Target, probable 26S proteasome non-ATPase regulatory subunit 3 from commelinids: MATLRRDELGQETLLNLLLRNYLHYNLYDQAEKLRSKAPRFEAHSNQQFCRYLFYLGKIRTIQLEYTDAKESLLQAARKAPAGAWGFRIQCNKWAVIVRLLLGEIPEKTVFMQKGMKKALTPYFELTNAVRIGDLELFRTVAEKFAGTFLKHLCFQESVTCCHSAWSCRASWLVFLPQQCLLV

Starting minibinder: QHMDIDDRIIDISRIKRLLKRIMDSDDDDDDDKKSKESKKWLEDVKDMLKDELKAQIEAKKAK

This is the structural model for those sequences.
């Protein structure tokens, strides 16, 4: 007789590991298919739940479901442990982009959070360009921080995911200038 | 506690070992809806990992 009952935490950990790999290769459709068929996520670990919410937010962003993406990313940031500065920074980077796509202008206090100011500076400058509605400034900021934006909105590196990273980059650059015109 | 966000790929062998551990510990006499969904999902993951391993090997050869 097995001495262990069903390992629901293990299954949620497995889901997160698979999502991480799919998203690394920009295979968002496959990640969503896997996620949607999984049993309901019951948050047996706060750390695993925060990771799940971050991955879900990224998936929803690519699917153009920006309201859902924003909610997942902000919840992940709120629930993250106090020492998880790198994780919260990533959540905020994605949330800023998603909020700009929704036509929102994040307030200055978002960028001035303790321990995050330097990491969020490129996103603050981008937000300012959107707030002013200055397309040339937006293009200048996007070029100035291109390495940062590619690194944090695309795979860290993967030659097998080049076309997916290109599609994400192209969509981001196209949509954000349109948001400048609408603001 | 530190909670790292690490976008580096997780080795498929580690994922397969975790899957095997989960499936070996499964209680076969549990027939509620959640248990049935979990078993089906785990079988889908098992099949998917066969294809994922092939893709990983081909990706490494391309590099």
């Amino acid at each position: 007789m097995a001495t262990l009952r069903r390992d629901e935490l293990g299954q949620e950990t497995l889901l997160n590991l698979l999502l991480r790999n799919y998203l690394h290769y920009n295979l968002y459709d496959q990640a969503e298919k896997l996620r949607s068929k999984a049993p309901r996520f019951e948050a047996h670990s706060n750390q695993q739940f925060c990771r799940y919410l971050f991955y879900l937010g990224k998936i929803r962003t690519i699917q153009l479901e920006y309201t859902d993406a924003k909610e997942s990313l902000l919840q992940a940031a709120r629930k993250a442990p106090a020492g998880a500065w790198g994780f919260r920074i990533q959540c905020n980077k994605w949330a800023v982009i998603v909020r700009l796509l929704l036509g929102e202008i994040p307030e200055k206090t978002v960028f001035m959070q303790k321990g995050m100011k330097k990491a969020l500076t490129p996103y603050f400058e981008l937000t300012n360009a959107v707030r002013i509605g200055d397309l040339e400034l937006f293009r200048t900021v996007a070029e100035k921080f291109a390495g940062t934006f590619l690194k944090h909105l695309c795979f860290q590196e993967s030659v097998t995911c080049c076309h997916s990273a290109w599609s994400c980059r192209a969509s981001w650059l196209v949509f954000l200038p349109q948001q400048c015109l609408l603001v | 506690q530190h909670m790292d966000i690490d976008d580096r790929i997780i080795d498929i062998s580690r994922i397969k070992r975790l899957l095997k551990r989960i499936m070996d510990s499964d209680d076969d006499d549990d027939d509620d809806k959640k248990s049935k969904e979990s078993k089906k999902w785990l079988e889908d993951v098992k099949d998917m990992l066969k294809d994922e391993l092939k893709a990983q090997i081909e990706a490494k050869k391309a590099k």

All structures and outcomes here are computed rather than measured, with binding predicted from how a model scores the interface.

The first design makes W41Q/E52K on the starting binder, its parent, and is predicted to bind far worse. In the parent, W41 of helix 2 lies among target L14, L15, L34, K37, A38 and P39 and hydrogen bonds to the L34 backbone, while E52 only grazes target Y22. The variant cannot be placed on the target with confidence. Glutamine lacks the broad nonpolar face of tryptophan, which is the likely cause, though E52K may contribute. Neither change is kept.

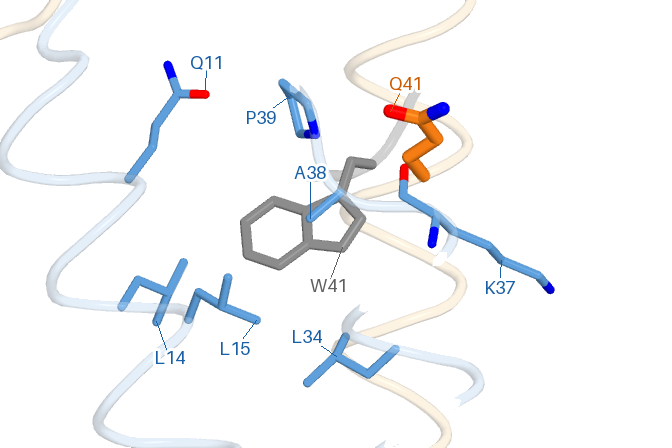
W41Q laid onto the parent's pose, with the old side chain gray, the new one orange, and target Q11, L14, L15, L34, K37, A38 and P39 blue. Dashes in these pictures mark polar contacts in a single prediction; the discussion ignores those that don't recur across predictions.

A59L is predicted to be tolerated, scoring about level with the parent. Near the end of helix 2, neither alanine nor leucine keeps a steady contact with the target, so the added bulk apparently has little to bury against. The parent stays.

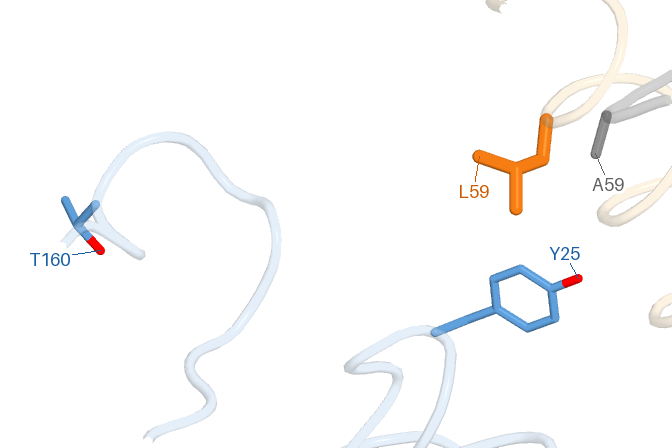
A59L with target Y25 and T160.

S35L/M48E, both in helix 2, is inferior by the score. M48 rests against target L18 and Y22, whereas glutamate offers only a hydrogen bond to Y22. S35 skims target R6, and its replacement meets target L4. The pose shifts: the binder's N-terminal loop gives up contacts with target R20, N21 and Q90, and its R8 comes close to the like charge of target R20. A carboxylate probably suits the nonpolar surface around position 48 poorly, but the changes are not tested apart. Both are dropped.

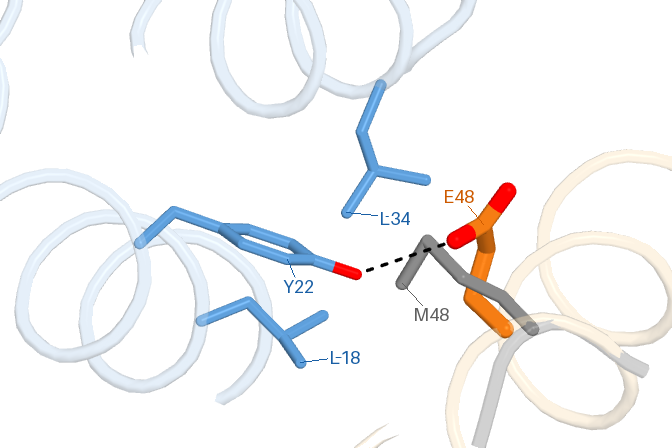
M48E with target L18, Y22 and L34.

With D7Q/L42F, the design is predicted to bind worse. Loop residue D7 makes a backbone hydrogen bond to target H24, while Q7 merely brushes target Y25. In helix 2, F42 keeps the leucine's contact with target Q11 and also reaches target L14. The binder moves, gaining contacts with target N21 and Y25 as its M3 leaves target Q47, C50 and P81. The larger ring may be what displaces it. The parent is unchanged.

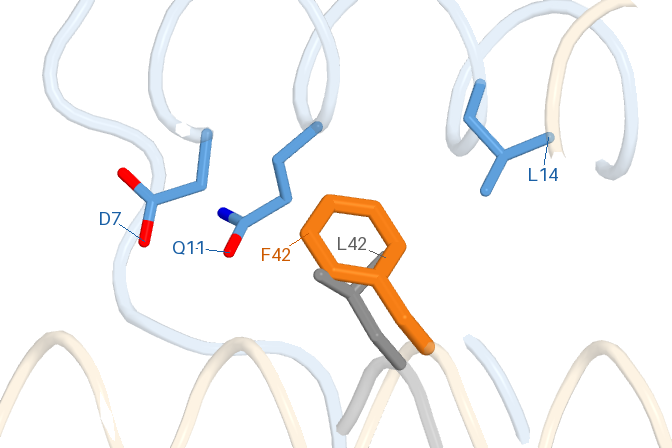
L42F beside target D7, Q11 and L14.

I9P/I10V, in the N-terminal loop, is predicted to bind better. P9 stays against target H24 and Y25 but gives up the isoleucine's contact with N21. V10, like I10, sits on target L17 and R20 with a backbone hydrogen bond to N21. Elsewhere, binder Q56 now meets target Y25. These small differences do not clearly explain the gain; proline may stiffen the loop in its bound shape. This design becomes the parent.

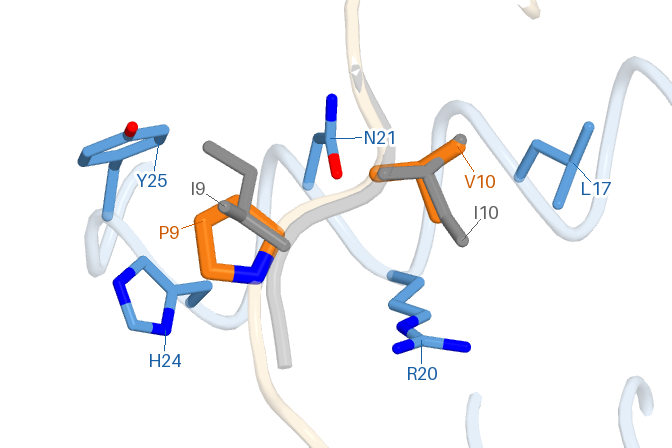
I9P/I10V with target L17, R20, N21, H24 and Y25.

P9N/W41L is predicted to be severely damaging, and the model finds no reliable pose for it. The design removes both the proline lying on target H24 and Y25 and the tryptophan seated by target L14, L15 and L34. Leucine is hydrophobic, but it is smaller than tryptophan and its side chain cannot donate the hydrogen bond. Taken with W41Q/E52K, this points to a need for the indole ring, though neither design isolates it. The changes are discarded.

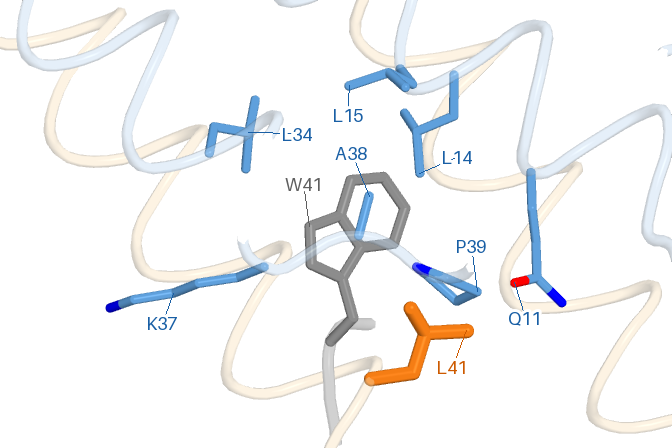
W41L laid onto the parent's pose, among target Q11, L14, L15, L34, K37, A38 and P39.

The score puts I22F/K60Q far below the parent. I22, in helix 1, fits against target D7, G10, Q11 and L14. Phenylalanine keeps all but D7, yet binder L18, a turn away, loses target T13 and L14, as though the ring props the helix off the surface. Binder D26 also nears the like charge of target D7, while binder K34 gains contact with target E8. In helix 2, Q60 hardly reaches target Y25, where K60 rests. Neither change is carried forward.

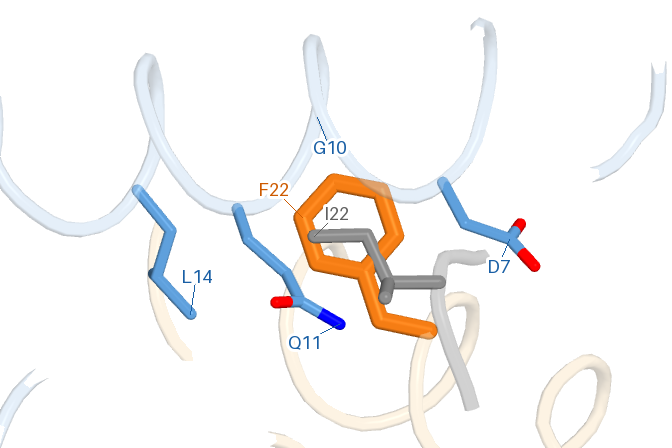
I22F with target D7, G10, Q11 and L14.

D6Q/I15N is predicted to bind far worse. In the parent, D6 in the loop makes a backbone hydrogen bond to target R20, and I15 of helix 1 covers target L17 and L18. The variant has no dependable pose to compare. Glutamine can in principle make the same backbone bond, so a polar asparagine facing those leucines is the likelier culprit. The parent stands.

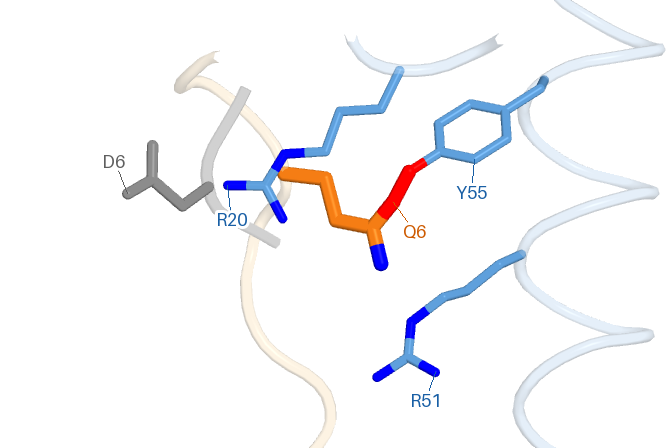
D6Q with target R20, R51 and Y55.

H2P/E52L is predicted to be advantageous. E52 has no lasting target contact in the parent, whereas L52 settles onto target N21, Y22 and Y25, and binder M48 gains a backbone hydrogen bond to Y22. At the N-terminus, P2 loses the backbone hydrogen bond that H2 makes to target Q47 and finds no other partner. Leucine covering the tyrosine rings is a plausible source of the gain, although the proline may share in it. Both changes enter the parent.

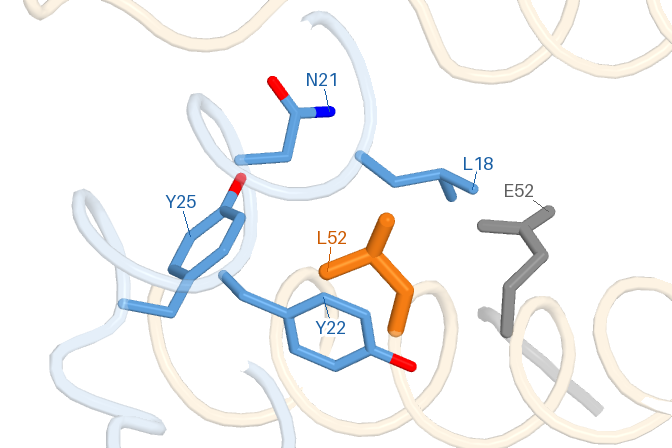
E52L beside target L18, N21, Y22 and Y25.

By the score, I22K/L52N is far inferior. Where I22 contacts target G10, Q11 and L14, lysine only grazes Q11. Where L52 covers target N21, Y22 and Y25, asparagine only skims Y22 and Q30. Binder L18 also loses target T13, and target Q11 trades binder L42 for W41. Both changes put a polar group in place of a well-seated hydrophobic one, and either could account for the loss. They are dropped.

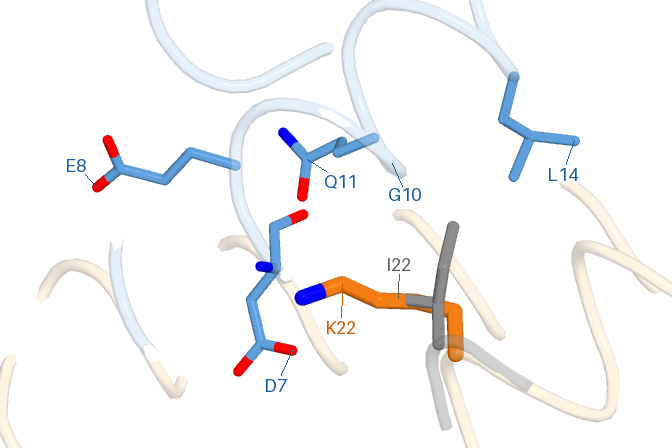
I22K with target D7, E8, G10, Q11 and L14.

L18I/L19E, in helix 1, is predicted to bind worse. Binder L18 spans target T13 and L14, but the differently branched isoleucine reaches only L14. L19 just brushes target L14, and E19 lies against it, bringing a charged side chain to a nonpolar one. Binder L42 also loses target Q11. Poorer shape fit and the cost of desolvating glutamate may both matter, and the parent is retained.

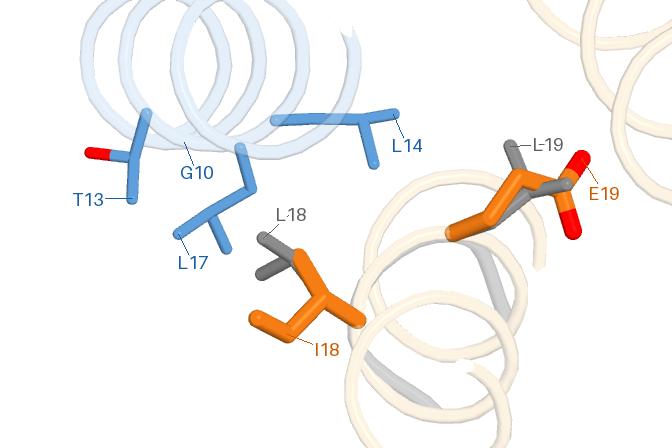
L18I/L19E with target G10, T13, L14 and L17.

V10N/R21Q is predicted to be damaging. N10 hydrogen bonds to target R20, but forfeits the valine's packing against L17 and R20 and its backbone hydrogen bond to N21. Position 21 of binder helix 1 has no steady contact before or after, and contacts elsewhere are both gained and lost. The loop therefore seems to need a hydrophobic anchor at position 10. The design is set aside.

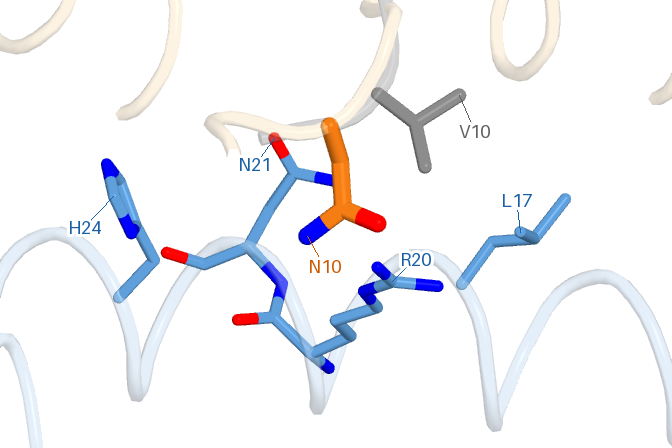
V10N with target L17, R20, N21 and H24.

Q1N/D6S leaves predicted binding about the same. In this parent, D6 lies against target R20 with both a salt bridge and a backbone hydrogen bond, while S6 scarcely reaches it. Q1 has no steady partner and N1 only grazes target G83; binder R14 gains contact with target L17. The salt bridge seems to add little, as is common where water competes for the charges. The parent stays.

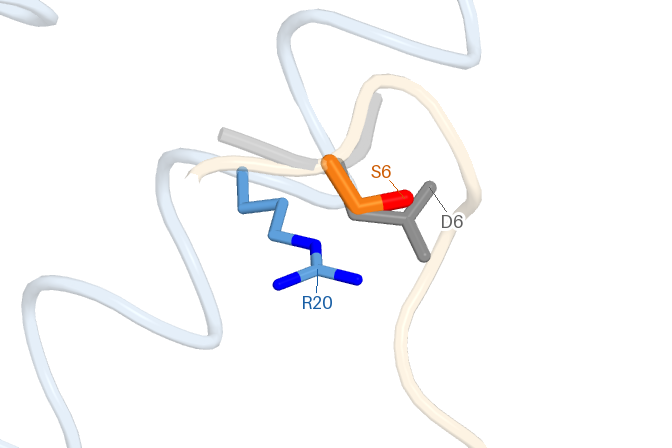
D6S next to target R20.

M48A, made alone, is superior by the score. Alanine keeps the methionine's contacts with target Y22 and L34, though not its backbone hydrogen bond to Y22. Along helix 2, V45 gains target L14 and D51 hydrogen bonds to target Y22, while binder D6, L42 and Q56 lose packing against target R20, Q11 and Y25, respectively. A small nonpolar side chain may let the helix seat more snugly, without the charge that M48E brings. This design is the new parent.

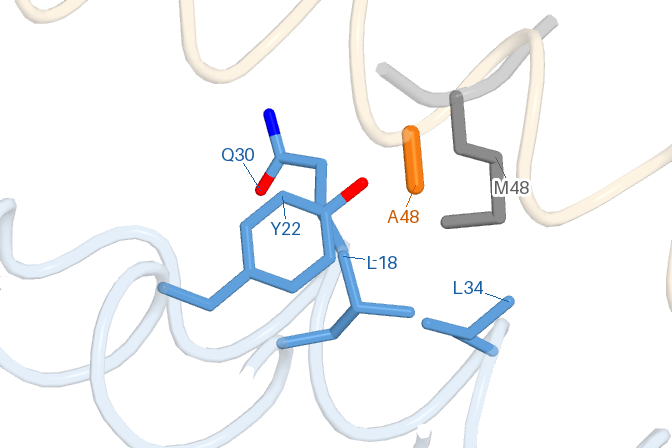
M48A with target L18, Y22, Q30 and L34.

M3Y/D6G is predicted to be tolerated, with no real gain. M3, in the loop, lies among target Q47, R51, P81, A84 and F87. Tyrosine loses R51, adds target N46, C50 and A80, and hydrogen bonds to N46. G6 gives up the backbone hydrogen bond to target R20, while binder D4, I5 and P9 pick up target R51, Y55 and N21, respectively. Glycine's flexibility could offset the new contacts, or they may be worth little. Neither change is kept.

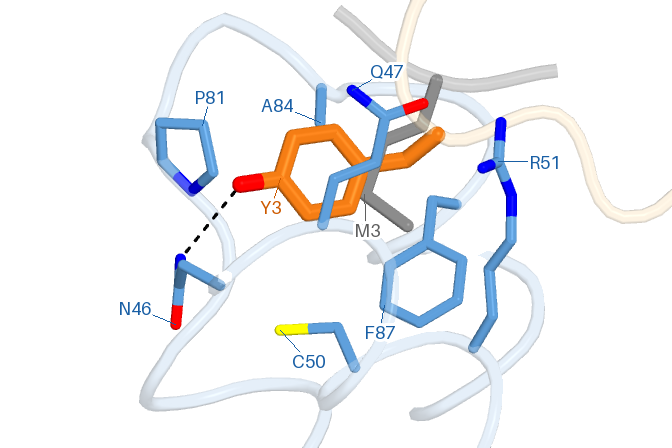
M3Y with target N46, Q47, C50, R51, P81, A84 and F87.

M3Y/D7P is predicted to bind about as well as the parent. Tyrosine makes the same contacts as before, and P7 preserves the backbone hydrogen bond from D7 to target H24, suggesting that the aspartate side chain is dispensable. Since M3Y brings no gain with either partner, its wider footprint probably offers little over methionine. The parent is kept.

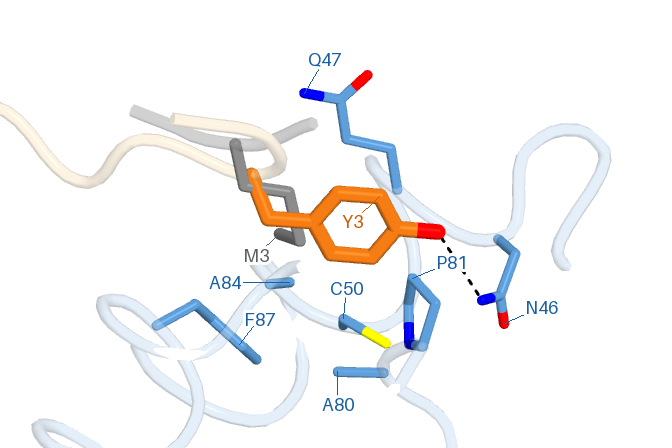
M3Y with target N46, Q47, C50, A80, P81, A84 and F87.

The best design overall carries H2P/I9P/I10V/M48A/E52L, has a confidently modelled interface, and is predicted to bind far better than the start: QPMDIDDRPVDISRIKRLLKRIMDSDDDDDDDKKSKESKKWLEDVKDALKDLLKAQIEAKKAK

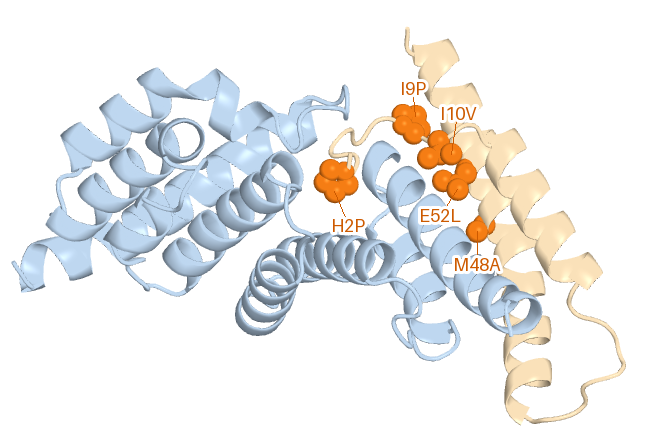
The whole final complex, with the target pale blue, the binder pale orange, and side chains that differ from the start as orange spheres.

Against this target, the predictions favor a closely fitted hydrophobic face on both binder helices. On helix 2, they favor tryptophan at 41, filling the site around target L14, L15 and L34 and bonding to the L34 backbone, along with a small nonpolar residue at 48 and leucine at 52 against target N21 and Y22. On helix 1, they favor aliphatic I15, L18 and I22 along the target helix that bears G10, L14 and L17. The N-terminal loop scores best with proline at 9, a hydrophobic residue such as valine at 10, and backbone hydrogen bonds to target N21 and H24. Of these preferences, only alanine at 48 rests on a single change; the others are inferred from pairs.

The predictions disfavor smaller replacements for binder W41, polar or charged side chains at 10, 15, 22 and 52, glutamate at 48, and the pair L18I/L19E. Phenylalanine at 22 or 42 also appears only in inferior designs. The changes tried at binder positions 1, 3 and 59, like D6S, D6G and D7P, appear tolerated but offer no predicted gain.